# Designing a minibinder for an HNH domain-containing protein

Target sequence: MKLQEWRPSMHKQTKACDISSRVKNAVWERDGHACIICGSHEAMPNAHYIPRSHGGLGVEENIVTLCVNCHNAYDNSHLRSWYRKKIHDYLQSQYPSWDEDKLIYQKYHF

Starting binder: SEREEYARLMRRILRREYAEARRRGASLSEIAGMAIRIADEYHDLVSSESFDDIMDEFFKTVRENQ

This is the structural model for those sequences.
């Protein structure tokens, strides 16, 4: 009898927070191939609204297209609170049942 | 007030630097970077309400000129 190879699921959160090609394509098309803040087409559909470090899921309801400068400002600057509000309002406008509480990875479900 | 004076200055600088950036053909990403640097400098000098208004006004102008 062949033993089935077992692999620990130690990276479940990393996988849940990674952005698949399918999600990147959906976000890119949703956002009109442009940064949702400044309008630049030199942008990437890879910015987490809820950060990976906080368990932010790699689902389209948590991802937006930002240029490198807007992305960095959201992640690393005093302007984070202004950016957070703009991204929040944008995502809420795109999804009728948008629920911020569903965008965080949960290891245990109650 | 002092905060109101800083808000007026922030608006004036953003307008001036935006006009200059457009004149030299800067990309939208470069314009965003310029605005971010100025905004970071003024964040603690203006009220949060004025800051948000100024940023909203600036990026509205940027989008309208595209």
């Amino acid at each position: 009898m062949k033993l089935q190879e077992w692999r620990p699921s130690m990276h479940k959160q990393t996988k849940a927070c990674d952005i698949s090609s399918r999600v990147k394509n959906a976000v890119w098309e949703r956002d009109g191939h442009a940064c949702i803040i400044c309008g630049s087409h030199e942008a990437m559909p890879n910015a987490h609204y809820i950060p990976r470090s906080h368990g932010g899921l790699g689902v389209e309801e948590n991802i937006v297209t930002l240029c490198v400068n807007c992305h960095n400002a959201y992640d690393n600057s005093h302007l984070r609170s202004w950016y957070r509000k703009k991204i929040h309002d944008y995502l809420q406008s795109q999804y009728p049942s948008w629920d911020e509480d569903k965008l965080i990875y949960q290891k245990y479900h109650f | 007030s002092e905060r109101e004076e800083y808000a007026r200055l922030m608006r004036r600088i953003l307008r001036r630097e935006y006009a200059e950036a457009r004149r030299r053909g800067a990309s939208l990403s470069e314009i965003a970077g310029m605005a971010i640097r100025i905004a970071d400098e003024y964040h603690d000098l203006v009220s949060s309400e004025s800051f948000d208004d100024i940023m909203d006004e600036f990026f509205k102008t940027v989008r309208e000129n595209q």

All structures and binding effects described here are computed, and none has been measured.

## The His78 patch and the binder's helices

In helix 2, the binder's Asp40 hydrogen-bonds to target His78, while Glu64 in helix 3 makes no steady contact. With D40E and E64A, is the binder predicted to hold on as well as before?

Yes, and even better. Glu40 hydrogen-bonds to target Ser77 and His78 and rests against Ser77 and Leu79, while Ala64 makes no lasting contact. Glutamate's extra reach plausibly helps, though this step cannot separate the swaps. Both enter the current lead, the design that each new step modifies and is compared with.

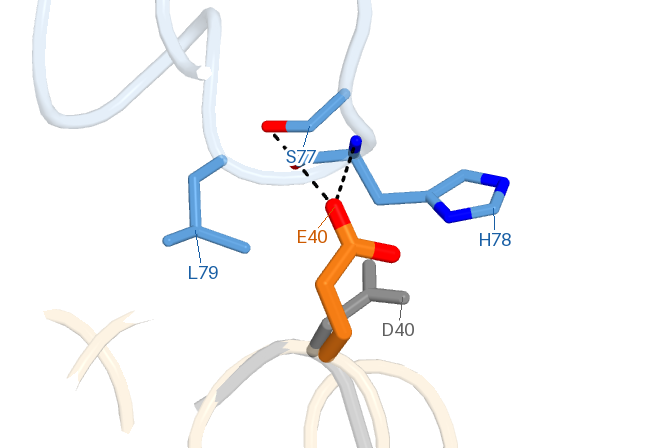
D40E beside target Ser77, His78 and Leu79, with the old side chain gray, the new one orange and the target blue. These views use one predicted model apiece and draw its polar contacts as dashes; some don't hold up in repeat predictions, and the text doesn't count them.

On helix 3, binder Asp56 hydrogen-bonds to target Trp82 and forms a salt bridge with Lys86, while binder Phe59 lies against target Ile37, Cys38 and Trp82. Does predicted binding rise after D56N and F59M?

No, it falls sharply. Neutral Asn56 keeps the hydrogen bond but loses the salt bridge, and Met59 meets the same neighbours without a flat ring. Either change could be responsible.

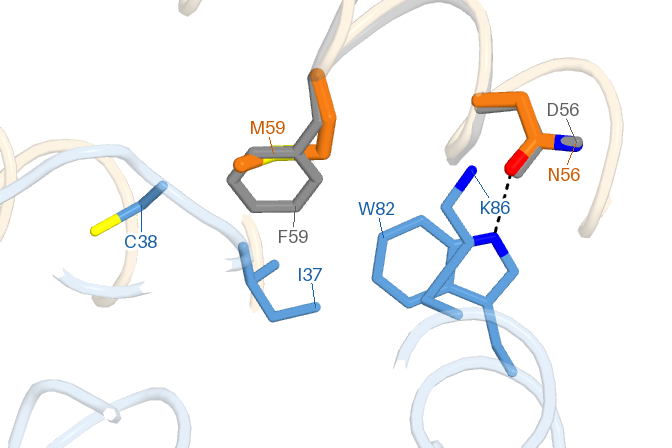
F59M and D56N with target Ile37, Cys38, Trp82 and Lys86.

Binder Arg63, further along helix 3, hydrogen-bonds to the backbone of target Ile37. How does R63E affect modelled binding?

It impairs it. Glu63 finds no steady partner, probably because a carboxylate cannot donate a hydrogen bond to a backbone carbonyl as arginine can.

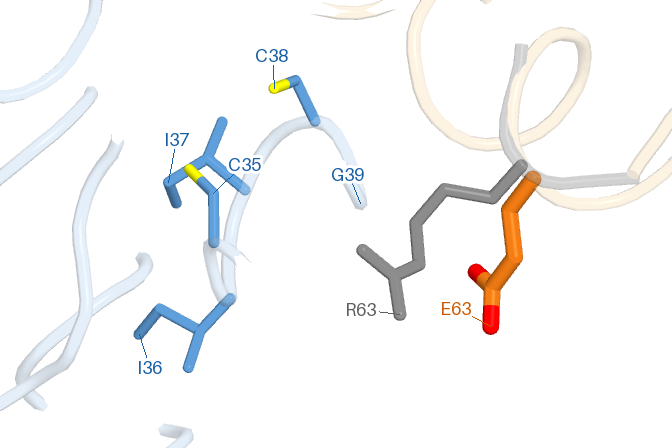
R63E beside the target stretch from Cys35 to Gly39.

Binder Asp44, in helix 2, has no lasting contact with the target. Is the D44S variant expected to hold on as well?

Yes, better still, and the swap joins the current lead. Ser44 makes no steady contact either, but binder Glu40 now leans against target His78. The benefit may be indirect, perhaps from removing a negative charge one turn away from Glu40.

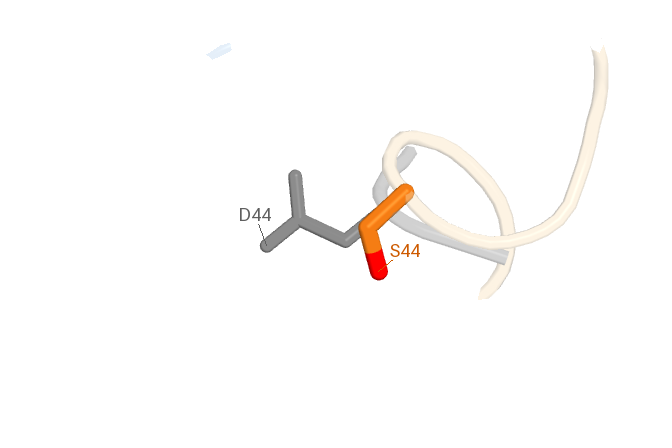
D44S, with no target residue near enough to be drawn.

## Around Cys38, Leu79 and Trp82

Binder Asp52, in helix 3, rests against target Trp82, which Phe59 also touches along with Ile37 and Cys38. Do D52Q and F59L raise predicted binding?

No, it drops steeply. Gln52 only grazes Trp82, and the smaller Leu59 loses Cys38. Thinner coverage of this hydrophobic surface is a likely cause, although neither swap can be blamed alone.

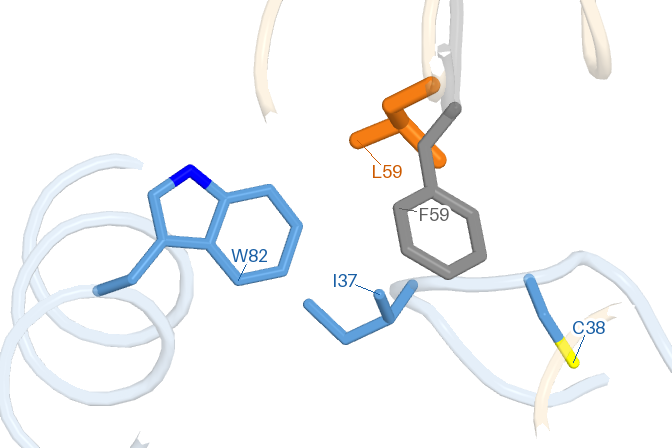
F59L with target Ile37, Cys38 and Trp82.

Binder Leu28, in helix 2, covers target Gly39 and Ser40. What does L28D do to computed binding?

It weakens it. Asp28 touches only Ser40, and new contacts from binder Val62, Arg63 and Gln66 to target Ile37 and Cys38 do not compensate. A short, charged side chain probably covers this loop poorly.

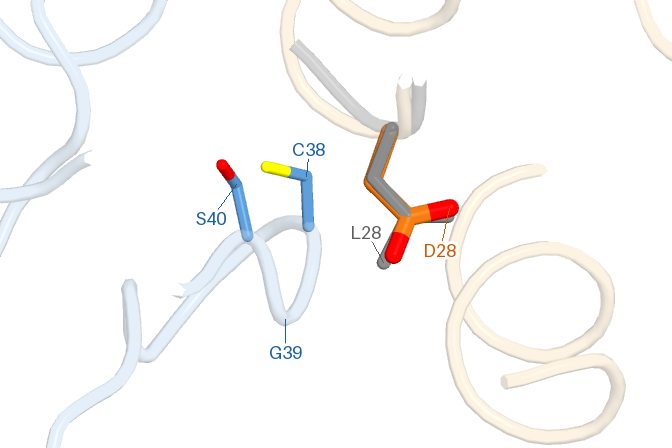
L28D with target Cys38, Gly39 and Ser40.

Binder Ala39 sits in helix 2 against target Leu79. Does the A39L variant keep its predicted grip?

No, it holds on far less well. Leu39 still touches Leu79, and binder Met55 now does too, but binder His43 loses its hydrogen bond to the target's His78 backbone. The added bulk may push the helix out of position.

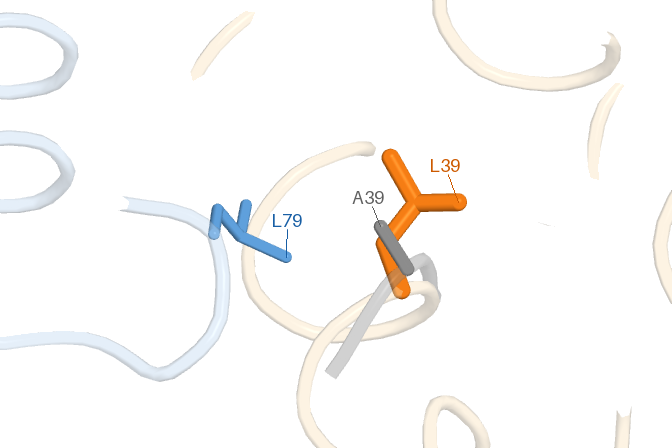
A39L beside target Leu79.

Binder Phe59 spans target Ile37, Cys38 and Trp82. Does modelled binding go up with F59R alone?

No, it goes far down. Arg59 hydrogen-bonds to the backbone of target Ile36 and Ile37 and still touches Ile37 and Trp82, but loses Cys38. Elsewhere, the binder's own Ile36 gains target Tyr83, while Glu40 loses its hold on His78. New polar bonds apparently cannot replace the ring's fit.

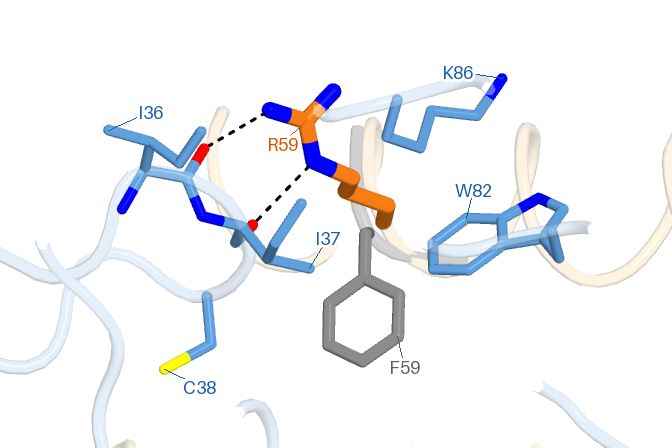
F59R with target Ile36, Ile37, Cys38, Trp82 and Lys86.

Gln66, at the binder's tail, only brushes target Cys38 and Gly39. What is the predicted effect of Q66F?

Binding is impaired. Phe66 settles on no part of the target, and with so little contact to lose, the contacts do not explain the decline.

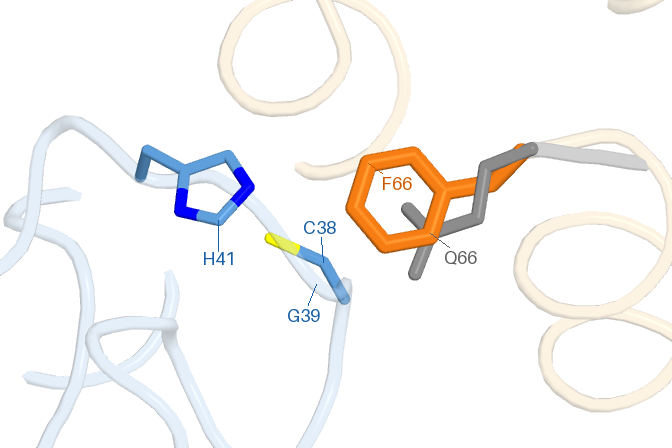
Q66F near target Cys38, Gly39 and His41.

## Polar anchors and their neighbours

Binder Asp56 links to both Trp82 and Lys86 on the target. Is the D56E variant predicted to hold on as firmly?

No, much less firmly. Glu56 keeps the salt bridge but loses the hydrogen bond to Trp82. Binder Asp52 gains a backbone-mediated bond with Trp82, while His43 loses its bond to the target's His78 backbone. Charge alone seems insufficient, and aspartate's length probably lets it serve both partners.

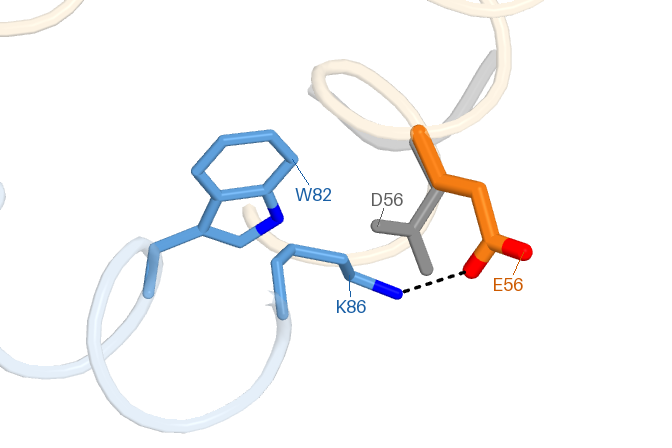
D56E with target Trp82 and Lys86.

Binder Leu28 lies over target Gly39 and Ser40, while binder Glu40 touches target Ser77, His78 and Leu79 and hydrogen-bonds to His78's side chain and backbone. Does computed binding rise after L28Y and E40S?

No, it falls a long way. Tyr28 keeps leucine's contacts, but the binder's new Ser40 scarcely reaches Leu79 and loses the bonds to His78. That loss is the likelier cause, though tyrosine is not tested separately.

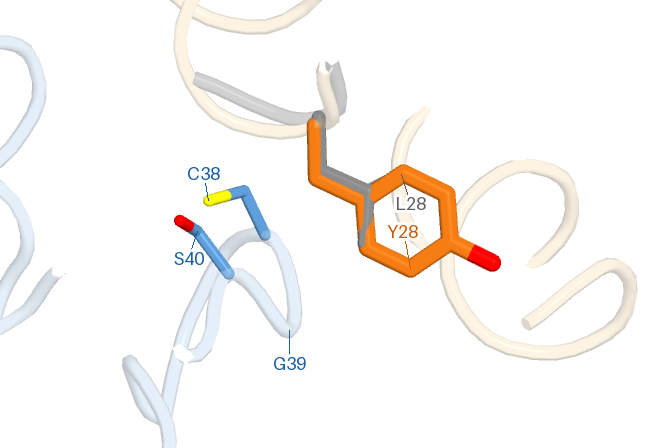
L28Y with target Cys38, Gly39 and Ser40.

Binder Ile36, in helix 2, nestles against target Asn69, Ala73 and Leu79, while Asp56 holds target Trp82 and Lys86. How does predicted binding respond to I36W with D56T?

It is severely impaired. No reliable bound arrangement emerges, so new contacts cannot be described. Tryptophan may be too large for the space, and threonine removes the charge facing Lys86.

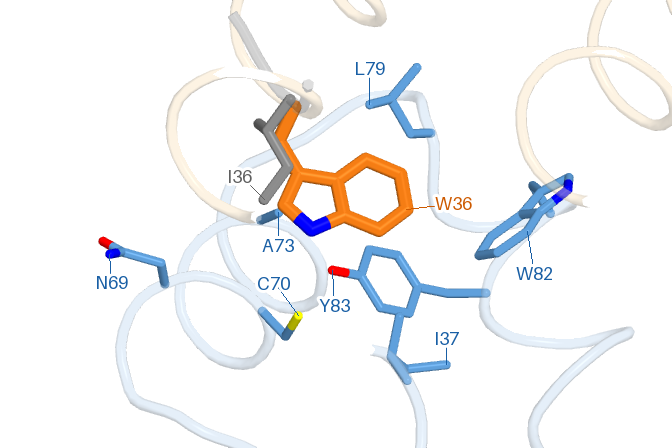
I36W amid target residues including Asn69, Ala73, Leu79 and Tyr83.

In the current lead's model, binder Arg63 hydrogen-bonds to the backbone of target Cys35 and Ile36, and Asp56 pairs with target Trp82 and Lys86. With D56F and R63F, is the binder expected to hold on as well?

No, far less well, and its placement is again uncertain. Phenylalanine can supply neither side chain's polar bonds, which may explain the result, but the two effects cannot be separated.

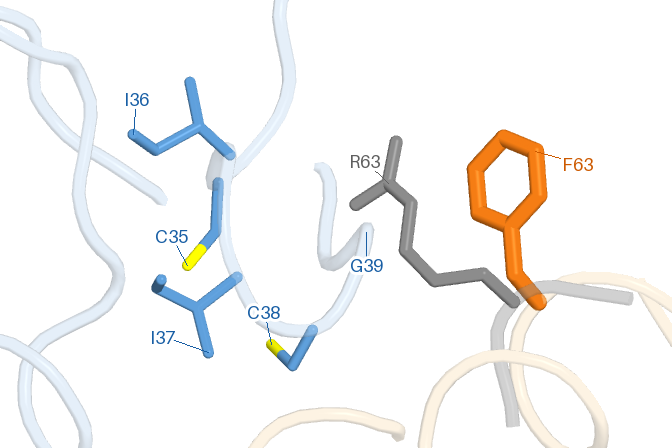
R63F beside target Cys35 through Gly39.

Binder His43, in helix 2, lies against target His78 and hydrogen-bonds to its backbone. Does H43K increase modelled binding?

No, it decreases greatly. Lys43 still touches His78, but its own hydrogen bond and those from binder Glu40 are gone, despite a new contact between binder Ile36 and target Tyr83. The compact histidine ring probably supports a small network that flexible lysine cannot.

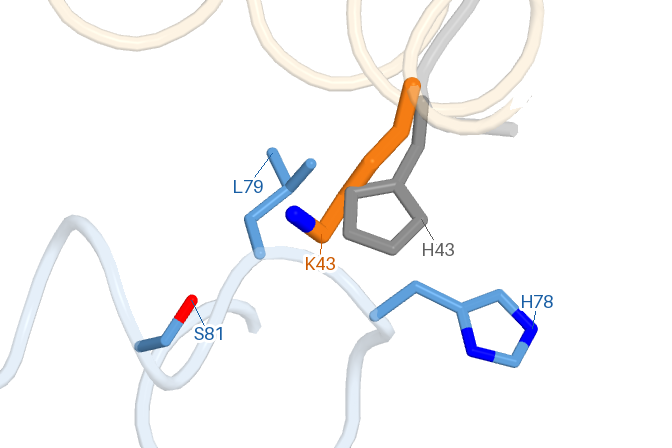
H43K with target His78, Leu79 and Ser81.

## Along helix 2, from Asn69 to Leu79

Binder Ser29 hydrogen-bonds to target Asn69 through both its side chain and its backbone. What does S29T mean for predicted binding?

It improves, and the swap passes into the current lead. Thr29 keeps the backbone bond, trades the other for hydrogen bonds to target Ser40 and Glu42, and sits against Cys67. Its added methyl group may fill space while steering the hydroxyl toward these partners.

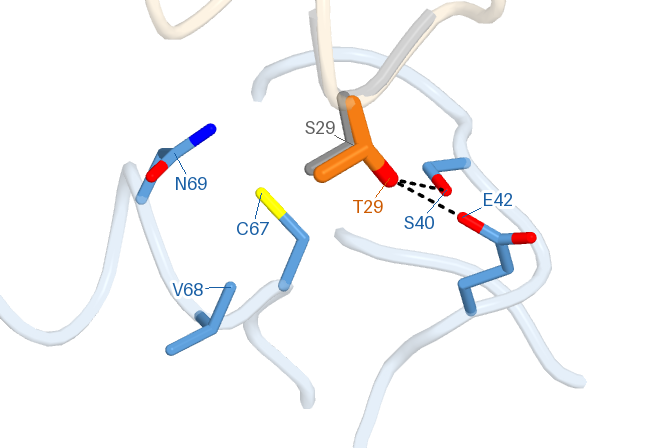
S29T with target Ser40, Glu42, Cys67, Val68 and Asn69.

Binder Ile36 touches target Asn69, Ala73 and Leu79, while the binder's Gln66 has no stable partner. Does the variant with I36V and Q66M hold on as well in the model?

Yes, about as well, so the current lead stays. Val36 keeps Ala73 and Leu79 but loses Asn69, and Met66 reaches target Gly39. Both swaps may be mild, or they may offset each other.

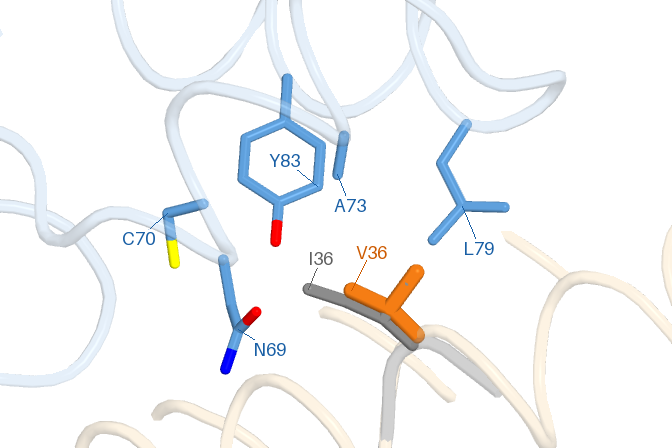
I36V with target Asn69, Cys70, Ala73, Leu79 and Tyr83.

Binder Glu40 hydrogen-bonds to the side chain and backbone of target His78 and touches Leu79. Does expected binding rise after E40R?

No, it falls heavily. Arg40 lies along His78 and Leu79, and binder His43 also reaches Leu79, but Glu40's hydrogen bonds are not replaced. The site seems to need an acceptor, a role arginine cannot fill.

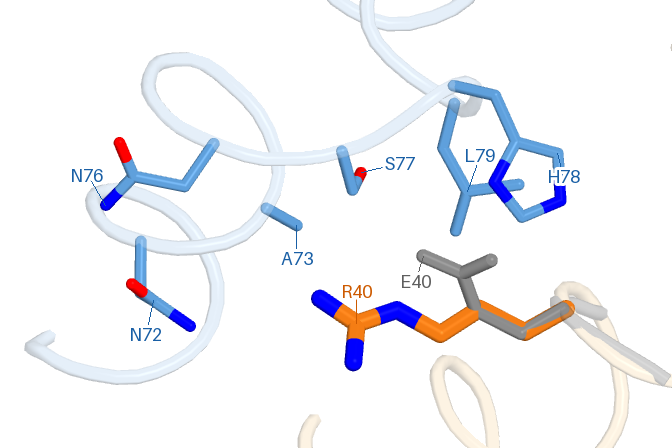
E40R with nearby target residues including Ser77, His78 and Leu79.

Binder Ala39 fits closely against target Leu79. How does A39K change computed binding?

It impairs it greatly, leaving no trustworthy bound structure. Together with the leucine result, this suggests there is little room here, and burying a charge could add to the cost.

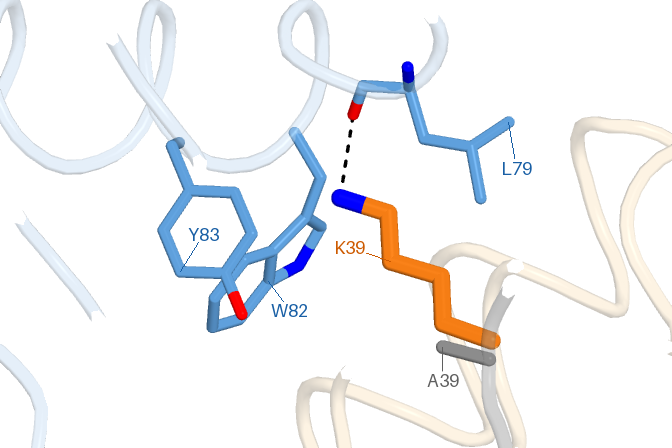
A39K with target Leu79, Trp82 and Tyr83.

## The whole interface

The best design carries S29T, D40E, D44S and E64A. It is predicted to bind far better than the starting binder, and its interface is modelled with confidence.

Final binder: SEREEYARLMRRILRREYAEARRRGASLTEIAGMAIRIAEEYHSLVSSESFDDIMDEFFKTVRANQ

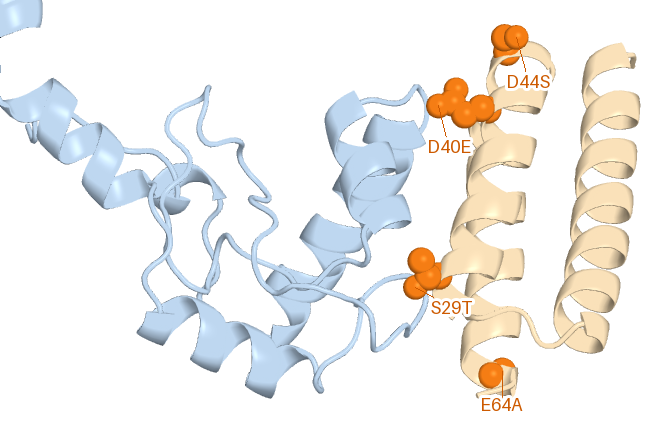
The final complex, with the target pale blue, the binder pale orange and side chains that differ from the start as orange spheres.

The predictions favor a closely fitted hydrophobic centre. On the binder, that means Phe59 against target Ile37, Cys38 and Trp82, Leu28 over the Gly39 loop, a small alanine at 39 facing Leu79, and isoleucine or perhaps valine at 36. Binder Ala32, Phe51, Asp52 and Met55 complete the surface, though none is tested alone.

Around this centre, they favor polar side chains of the right length: Thr29 for target Ser40, Glu42 and Asn69, Glu40 and His43 for His78, and Asp56 for Trp82 and Lys86. Arginine at 63 and serine at 44 are also preferred. The changes they disfavor are bulk at 39, a charge at 28 or 59, charge reversal at 40 or 63, phenylalanine at 66, and replacement of His43 or Asp56, even by a close relative such as glutamate for aspartate.